The target is chaperone modulatory protein CbpM from Desulfocapsaceae.

Target sequence: MKEKETGVVLDDNVSYDLKELCKVCKVKDDLVFDMINEGMLTPLGDSPKSWKFSATSIKKIQVAVRLQEDLGVNLPGAALALDLMEELEILRAKIGGERE

Starting minibinder: SDEDDEDDEEDVKILVESQESEEYQILVEAFKLPPEEQAKVLKERFKKKGVSLEKIKRWRRALKRIMKRASPRSRRILRERIKVLEKVEQ

Structure prediction before any mutation:
């Protein structure tokens, strides 16, 4: 059983442009621009019209939006939270993947 | 304490992962109440749901960690929420 493809969230055939990303996440592009400016998102491409985002970007936006709406955490605080989560995911993958 | 960086980082992960839980929803709903009612309602609902004191402390520490990067307006909001959690922990 080939568990889940570990790269299921990022494939060059599974990408979103800015308009699709905003629609899926139900956010205005202003938020996406702000998140890019904070270093929370790193699209591929040279300009807003050519940007491509992975499915990971959807998750990041969802976490950030909920931190802001639920708790009053602004984007710099949400960026810190996302950075810490990514660091922990990388460390756990290096130690041997998931534990129970 | 500033020498607990790894604990604070894990606390932030726990908070974010909690976003899908019913316990987190109880927290969010209480924060919509008048400030003077929030701690009392949270104490009652967390007790009924069985939310551990340790989880509440970890959420509070997570908010403190996040607040270090926050804007002045967000810091004020977060400080108020942290005070509510401190009362819940008493």

All structures and binding changes here are computed predictions, not laboratory measurements.

## Mutant 1

Glu9Pro/Lys13Val/Ala70Ser alters the starting design, where Glu9 rests on target Leu84, Lys13 lies against target Leu88 and Arg92, and Ala70 grazes target Asn74. In silico, affinity improves, and this mutant becomes the running best.

Pro9 keeps the leucine contact, Val13 meets target Met85 and Leu88, and Ser70 makes only light contact. Relief of repulsion may contribute, since Glu9 sits near target Glu87 and Lys13 near target Arg92 in the starting design.

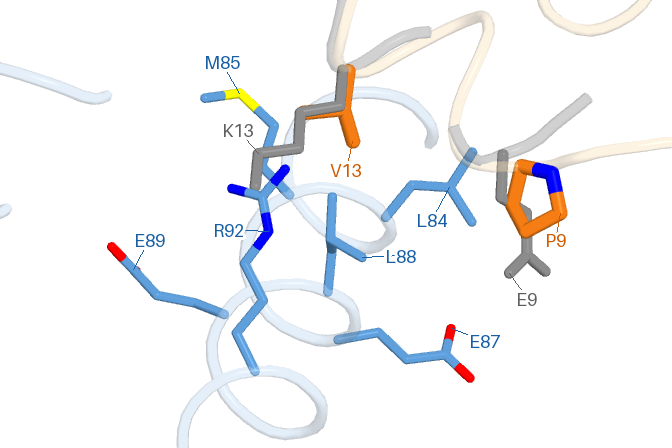
Lys13Val and Glu9Pro, with old side chains gray, new ones orange, and target residues including Leu84, Glu87, Leu88 and Arg92 blue. Here and below, any dashes link polar atoms that lie close in one sampled model; the description keeps to bonds found in a majority of the models.

## Mutant 2

Val12Ile/Arg81Lys replaces a valine touching target Ala81 and Leu84, and an arginine hydrogen-bonded to the backbone of target Leu71. The predicted affinity trails that of the running best, so both mutations are dropped.

Ile12 additionally reaches target Leu80, while Lys81 keeps its packing but loses the hydrogen bond. That bond may be worth more than the added contact.

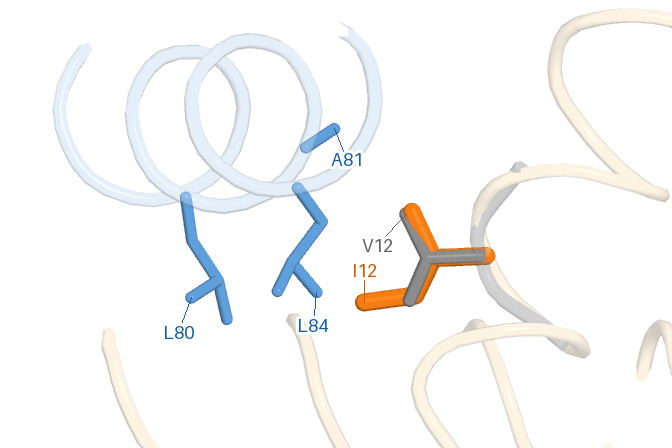
Val12Ile beside target Leu80, Ala81 and Leu84.

## Mutant 3

Gln19Met/Arg73Glu changes a glutamine lying against target Arg66 and an arginine with no lasting target contact. Predicted engagement with the target intensifies greatly, making this the running best.

Met19 packs against target Arg66 and Leu67, and its backbone hydrogen-bonds to that arginine. Glu73 stays out of contact, so methionine's flexible, nonpolar chain is the likelier explanation, though neither mutation is tested alone.

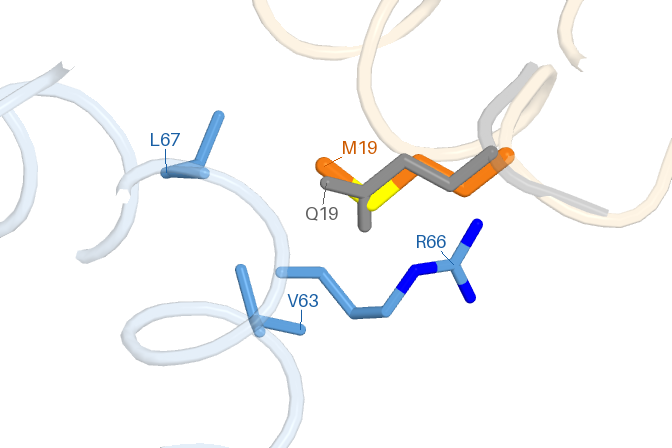
Gln19Met beside target Val63, Arg66 and Leu67.

## Mutant 4

Leu15Phe/Arg69Tyr/Leu78Phe replaces residues touching target Leu71, Leu80 and Val73, respectively. The binder is predicted to underperform the running best by a wide margin and is set aside.

No reliable bound arrangement emerges, so there are no new contacts to read. Three aromatic rings may be too bulky or rigid for these sites.

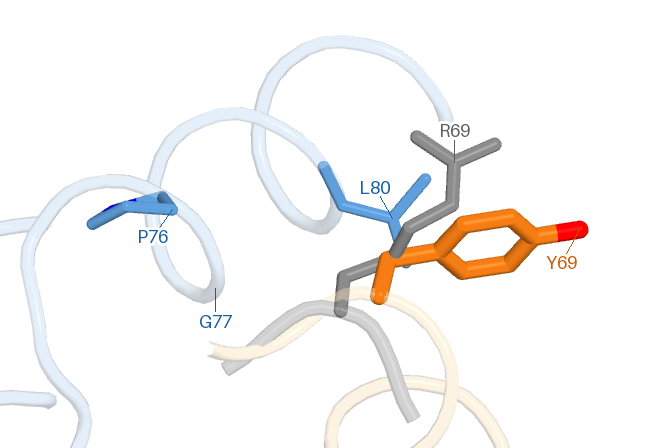
Arg69Tyr beside target Pro76, Gly77 and Leu80.

## Mutant 5

Leu15Glu/Leu63Gln/Ser74Asp/Arg81His alters three neighbors of target Leu71 (Leu63 only brushes it), plus Ser74, which hydrogen-bonds to the backbone of target Gly72 and Asn74. The modelled interface is far worse than that of the running best, and nothing is kept.

The binder cannot be placed with confidence. Polar groups around a leucine would plausibly be costly to bury, because they must give up their water.

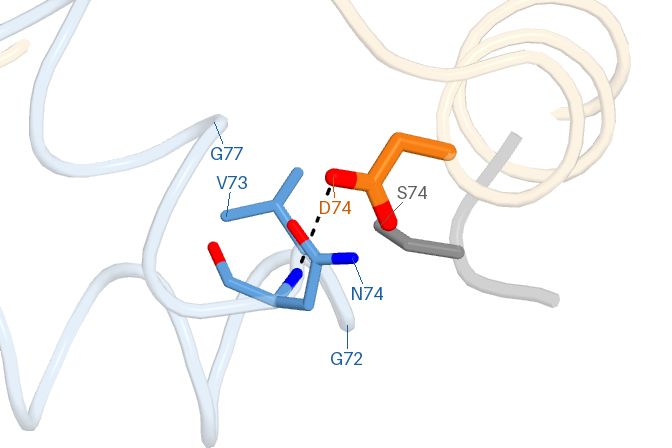
Ser74Asp beside target Gly72, Val73 and Asn74.

## Mutant 6

In Glu10Asp/Val28His, the outgoing glutamate touches target Leu88 and the valine touches target Asp70. Computed affinity declines steeply relative to the running best, which stands.

The mutant's position on the target is uncertain, so contacts cannot show whether the shorter acid or the larger ring is responsible.

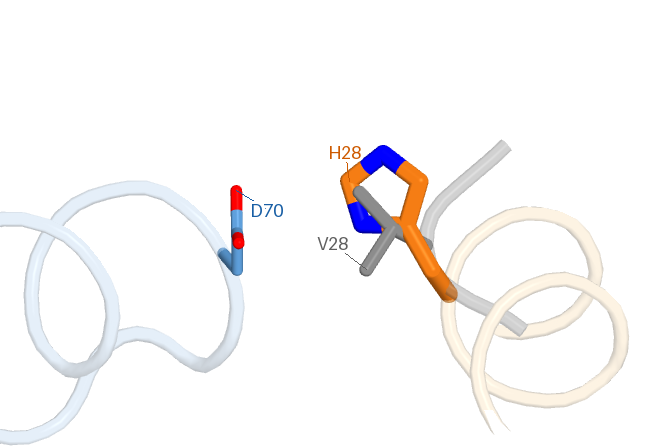
Val28His beside target Asp70.

## Mutant 7

Ile66Asn/Ser74Tyr exchanges an isoleucine resting on target Val73 and Gly77, and the serine bonded to the target's loop backbone. The expected affinity falls far behind that of the running best, and the pair is discarded.

Asn66 keeps the same neighbors but offers them a polar amide. Tyr74 loses the serine's hydrogen bonds, and binder Ser71 loses its bond to target Asn74. The ring probably cannot fit as close to the loop as serine does.

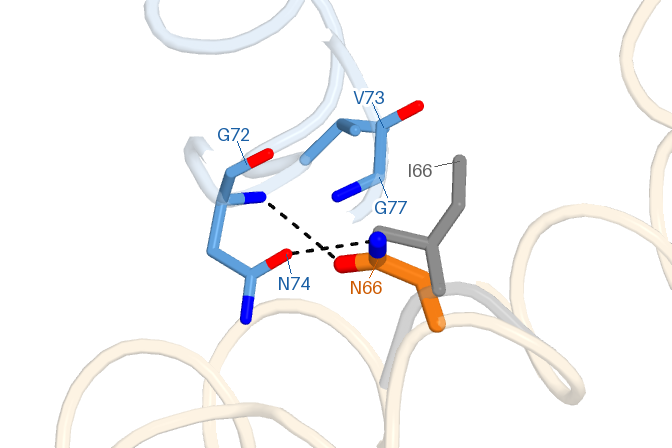
Ile66Asn near target Val73 and Gly77, with the old binder laid onto the new pose.

## Mutant 8

Val13Glu/Met19Tyr/Tyr24Phe/Arg81Lys affects Val13 on target Met85 and Leu88, Met19 on target Arg66 and Leu67, and the hydrogen bonds from Tyr24 to target Asp70 and from Arg81 to target Leu71. Predicted engagement fades sharply, leaving the running best unchanged.

No dependable complex is obtained. Possible costs include a charge on a nonpolar patch and the loss of tyrosine's hydroxyl at position 24.

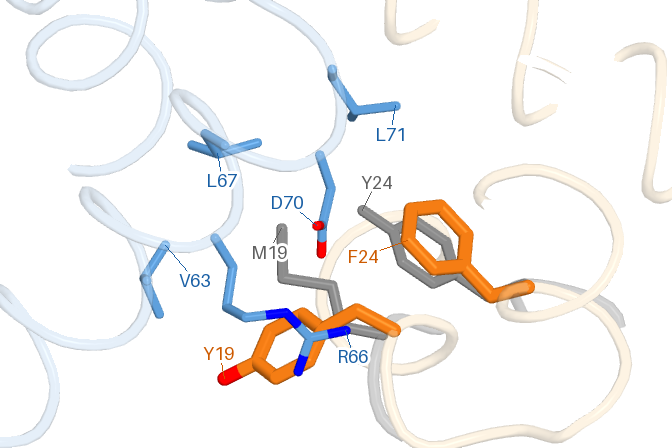
Met19Tyr and Tyr24Phe beside target Arg66, Leu67, Asp70 and Leu71.

## Mutant 9

Phe31Ile/Ser71His/Ser74Asn replaces a ring lying on target Leu71 and two serines hydrogen-bonded to target Asn74. In the prediction, the binder greatly underperforms the running best and is not retained.

Ile31 and His71 only skim the target, and the binder's new Asn74 makes contact without hydrogen bonds. Binder Leu78 and Arg81 also lose packing, suggesting a looser grip around the whole target loop.

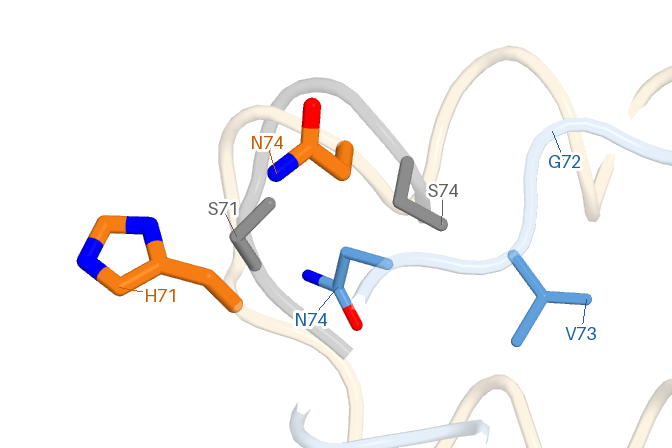
Ser74Asn and Ser71His beside target Gly72, Val73 and Asn74.

## Mutant 10

Leu63Trp/Leu78Ala enlarges a residue that grazes target Leu71 and shrinks one that covers target Val73. The predicted interface is much poorer than that of the running best, so neither mutation stays.

The binding arrangement is unresolved. Tryptophan may crowd one site while alanine leaves a gap at the other.

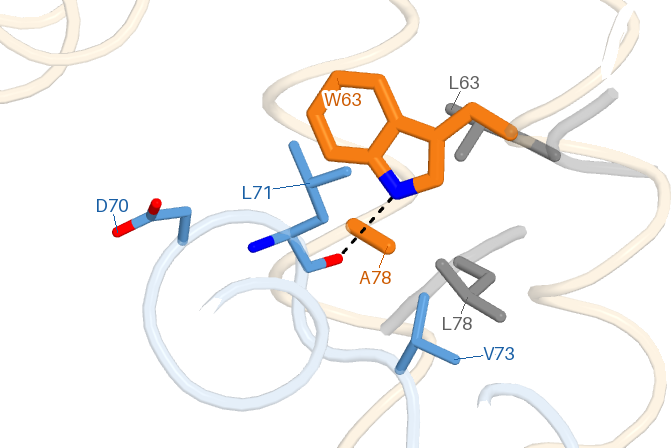
Leu63Trp and Leu78Ala beside target Asp70, Leu71 and Val73.

## Mutant 11

Val12Trp/Met19Gly/Arg69Val/Ser70Asp changes Val12 on target Ala81 and Leu84, Met19 on target Arg66 and Leu67, Arg69 on target Leu80, and Ser70, which brushes target Asn74 and Gly77. In silico, affinity declines relative to the running best, and the set is dropped.

Trp12 and Val69 both touch target Leu80, and Asp70 hydrogen-bonds to the backbone of target Asn74 and Gly77. However, Gly19 hardly reaches target Arg66, and binder Glu20 loses its salt bridge to that arginine. These losses may outweigh the gains.

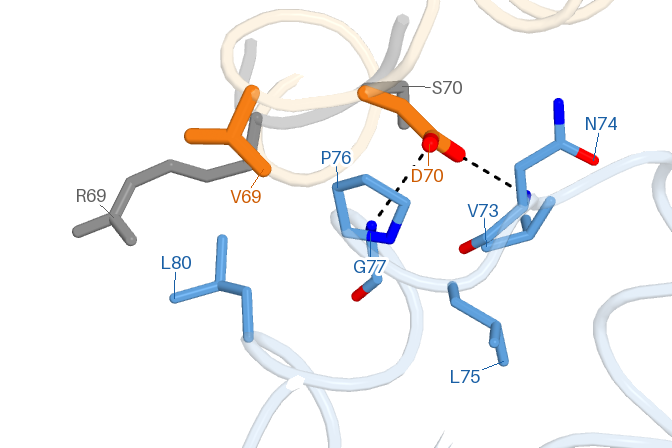
Ser70Asp and Arg69Val beside target Asn74, Gly77 and Leu80.

## Mutant 12

Val12Phe/Glu20Gln/Tyr24Phe/Phe31Leu replaces, in order, residues that pack against target Ala81 and Leu84, pair with target Arg66, hydrogen-bond to target Asp70 and cover target Leu71. The computed affinity lags far behind that of the running best, which is retained.

No trustworthy placement results. Even conservative swaps can remove useful chemistry: glutamine cannot form the salt bridge, nor phenylalanine the hydrogen bond.

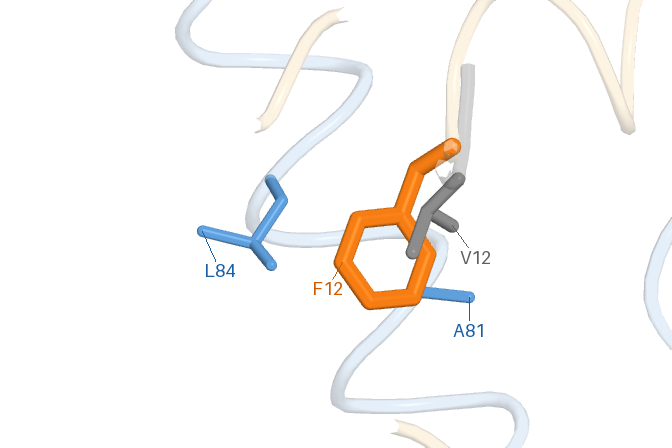
Val12Phe beside target Ala81 and Leu84.

## Mutant 13

In Leu27Lys/Arg69Asn/Leu78Glu, the original residues touch target Leu71 (faintly), Leu80 and Val73, respectively. Engagement is predicted to fade, and the running best stays.

Lys27 and Glu78 make no persistent target contact, Asn69 only grazes target Asn74 and Pro76, and binder Ser71 and Ser74 lose their bonds to target Asn74. Glutamate probably suits the target's nonpolar Val73 poorly, which could unsettle the adjacent bonds.

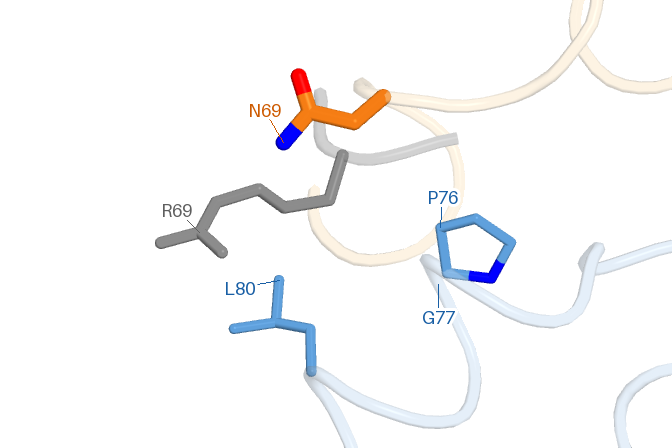
Arg69Asn beside target Pro76, Gly77 and Leu80.

## Mutant 14

Asp8Lys/Arg65Ile/Ile66Leu/Arg69Ala changes Asp8, which has no stable target contact, Arg65, which skims target Leu80 and Leu84, Ile66 on target Val73 and Gly77, and Arg69 on target Leu80. The binder is predicted to outperform the running best and takes its place.

Leu66 contacts target Val73 and Ala81, Ala69 still meets target Leu80, Ile65 brushes it, and Lys8 stays clear. Binder Arg81 gains a hydrogen bond to the backbone of target Asp70. Trading long, charged side chains for nonpolar ones may seat the helix better, but no single mutation can be credited.

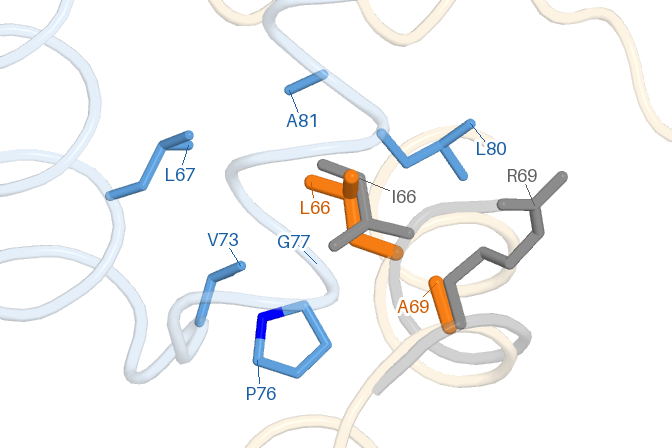
Ile66Leu and Arg69Ala beside target Val73, Gly77, Leu80 and Ala81.

## Mutant 15

Tyr24Val/Ser74Gln/Leu78Trp replaces the tyrosine bonded to target Asp70, the serine bonded to the target loop, and the leucine on target Val73. The computed interface is far worse than that of the running best, and the mutant is discarded.

Gln74 preserves the backbone bonds and adds one to the side chain of target Asn74, while Trp78 covers target Leu71 and Val73. Yet Val24 loses contact, as does binder Leu15 with target Leu71, and binder Met19 and Ser71 lose hydrogen bonds. The local gains apparently cannot offset these losses.

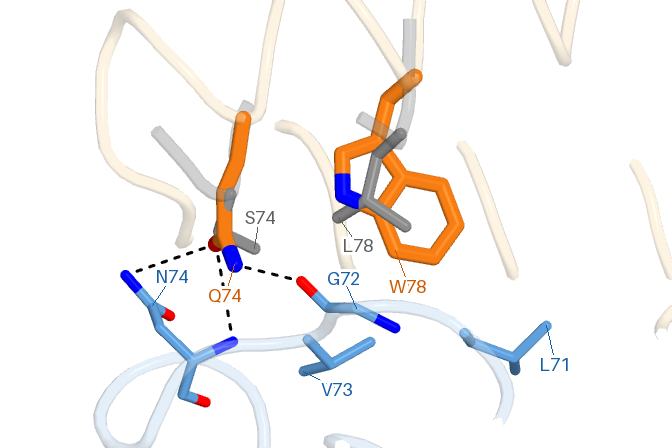
Ser74Gln and Leu78Trp beside target Leu71, Gly72, Val73 and Asn74.

## Mutant 16

Glu17Asp/Met19Gly/Glu20His/Ser74Trp alters the salt bridges from Glu17 to target Arg92 and from Glu20 to target Arg66, along with Met19 on target Arg66 and Leu67, and Ser74 on the target loop. Modelled affinity declines greatly relative to the running best, so none is carried forward.

Both bridges vanish, although His20 hydrogen-bonds to target Arg66. Gly19 makes little contact, and Trp74 touches target Asn74 without bonding to it. Weakening several separate anchors probably adds up.

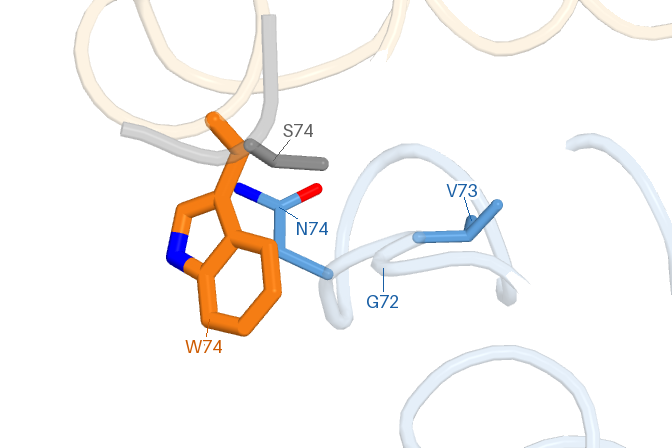
Ser74Trp beside target Gly72, Val73 and Asn74.

## Mutant 17

Glu17Arg/Phe31Gln/Leu66Trp replaces the glutamate paired with target Arg92, the ring on target Leu71, and the leucine on target Val73 and Ala81. The predicted affinity trails that of the running best, which stands.

Arg17 pairs with target Glu89 but sits near the like-charged target Arg92. Gln31 bonds to the backbone of target Asp70, and Trp66 packs broadly and bonds to the backbone of target Gly77. Meanwhile, binder Leu78 leaves target Val73 and binder Arg81 loses its bond to target Asp70, so the new contacts may displace better ones.

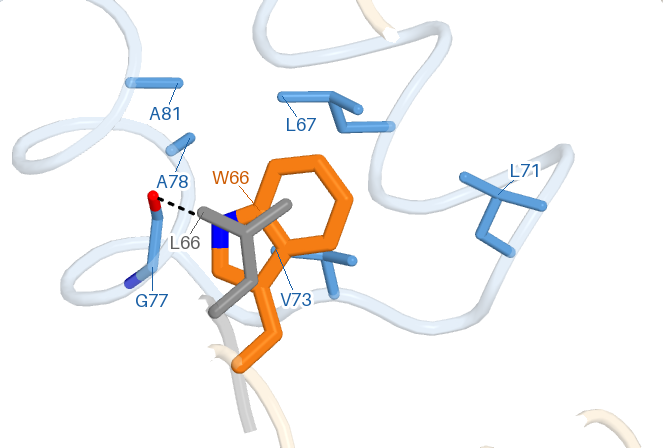
Leu66Trp beside target Leu67, Val73, Gly77 and Ala81.

## What the predictions favor

The best design overall is mutant 14, which also carries the mutations of mutants 1 and 3 and is predicted to bind far better than the start.

Final sequence: SDEDDEDKPEDVVILVESMESEEYQILVEAFKLPPEEQAKVLKERFKKKGVSLEKIKRWRRALKILMKASSPESRRILRERIKVLEKVEQ

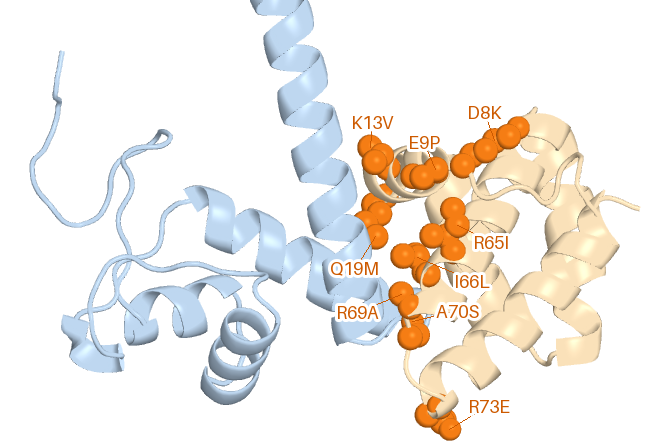
The final complex, with the target pale blue, the binder pale orange, and side chains that differ from the start as orange spheres.

Because every mutant combines mutations, preferences at single positions are inferences. The predictions favor modest nonpolar side chains against the target helix spanning Leu80 to Leu88, supplied by binder Pro9, Val12, Val13, Val16, Leu66 and Ala69. They also favor hydrophobic cover for target Leu71 and Val73 from binder Leu15, Phe31, Leu66 and Leu78, and a flexible Met19 reaching target Leu67.

Around this core, they favor matched polar partners: binder Glu17 and Glu20 for target Arg92 and Arg66, binder Tyr24 for target Asp70, and binder Arg81 for the backbone of target Asp70 and Leu71. Small hydroxyl side chains at binder positions 70, 71 and 74 hold the loop around target Asn74, and every mutant replacing Ser74 fares far worse in the predictions.

The predictions disfavor like charges facing each other, polar groups on the nonpolar patches, large rings in place of well-fitting valines and leucines, and extra contacts gained at the expense of established hydrogen bonds and salt bridges.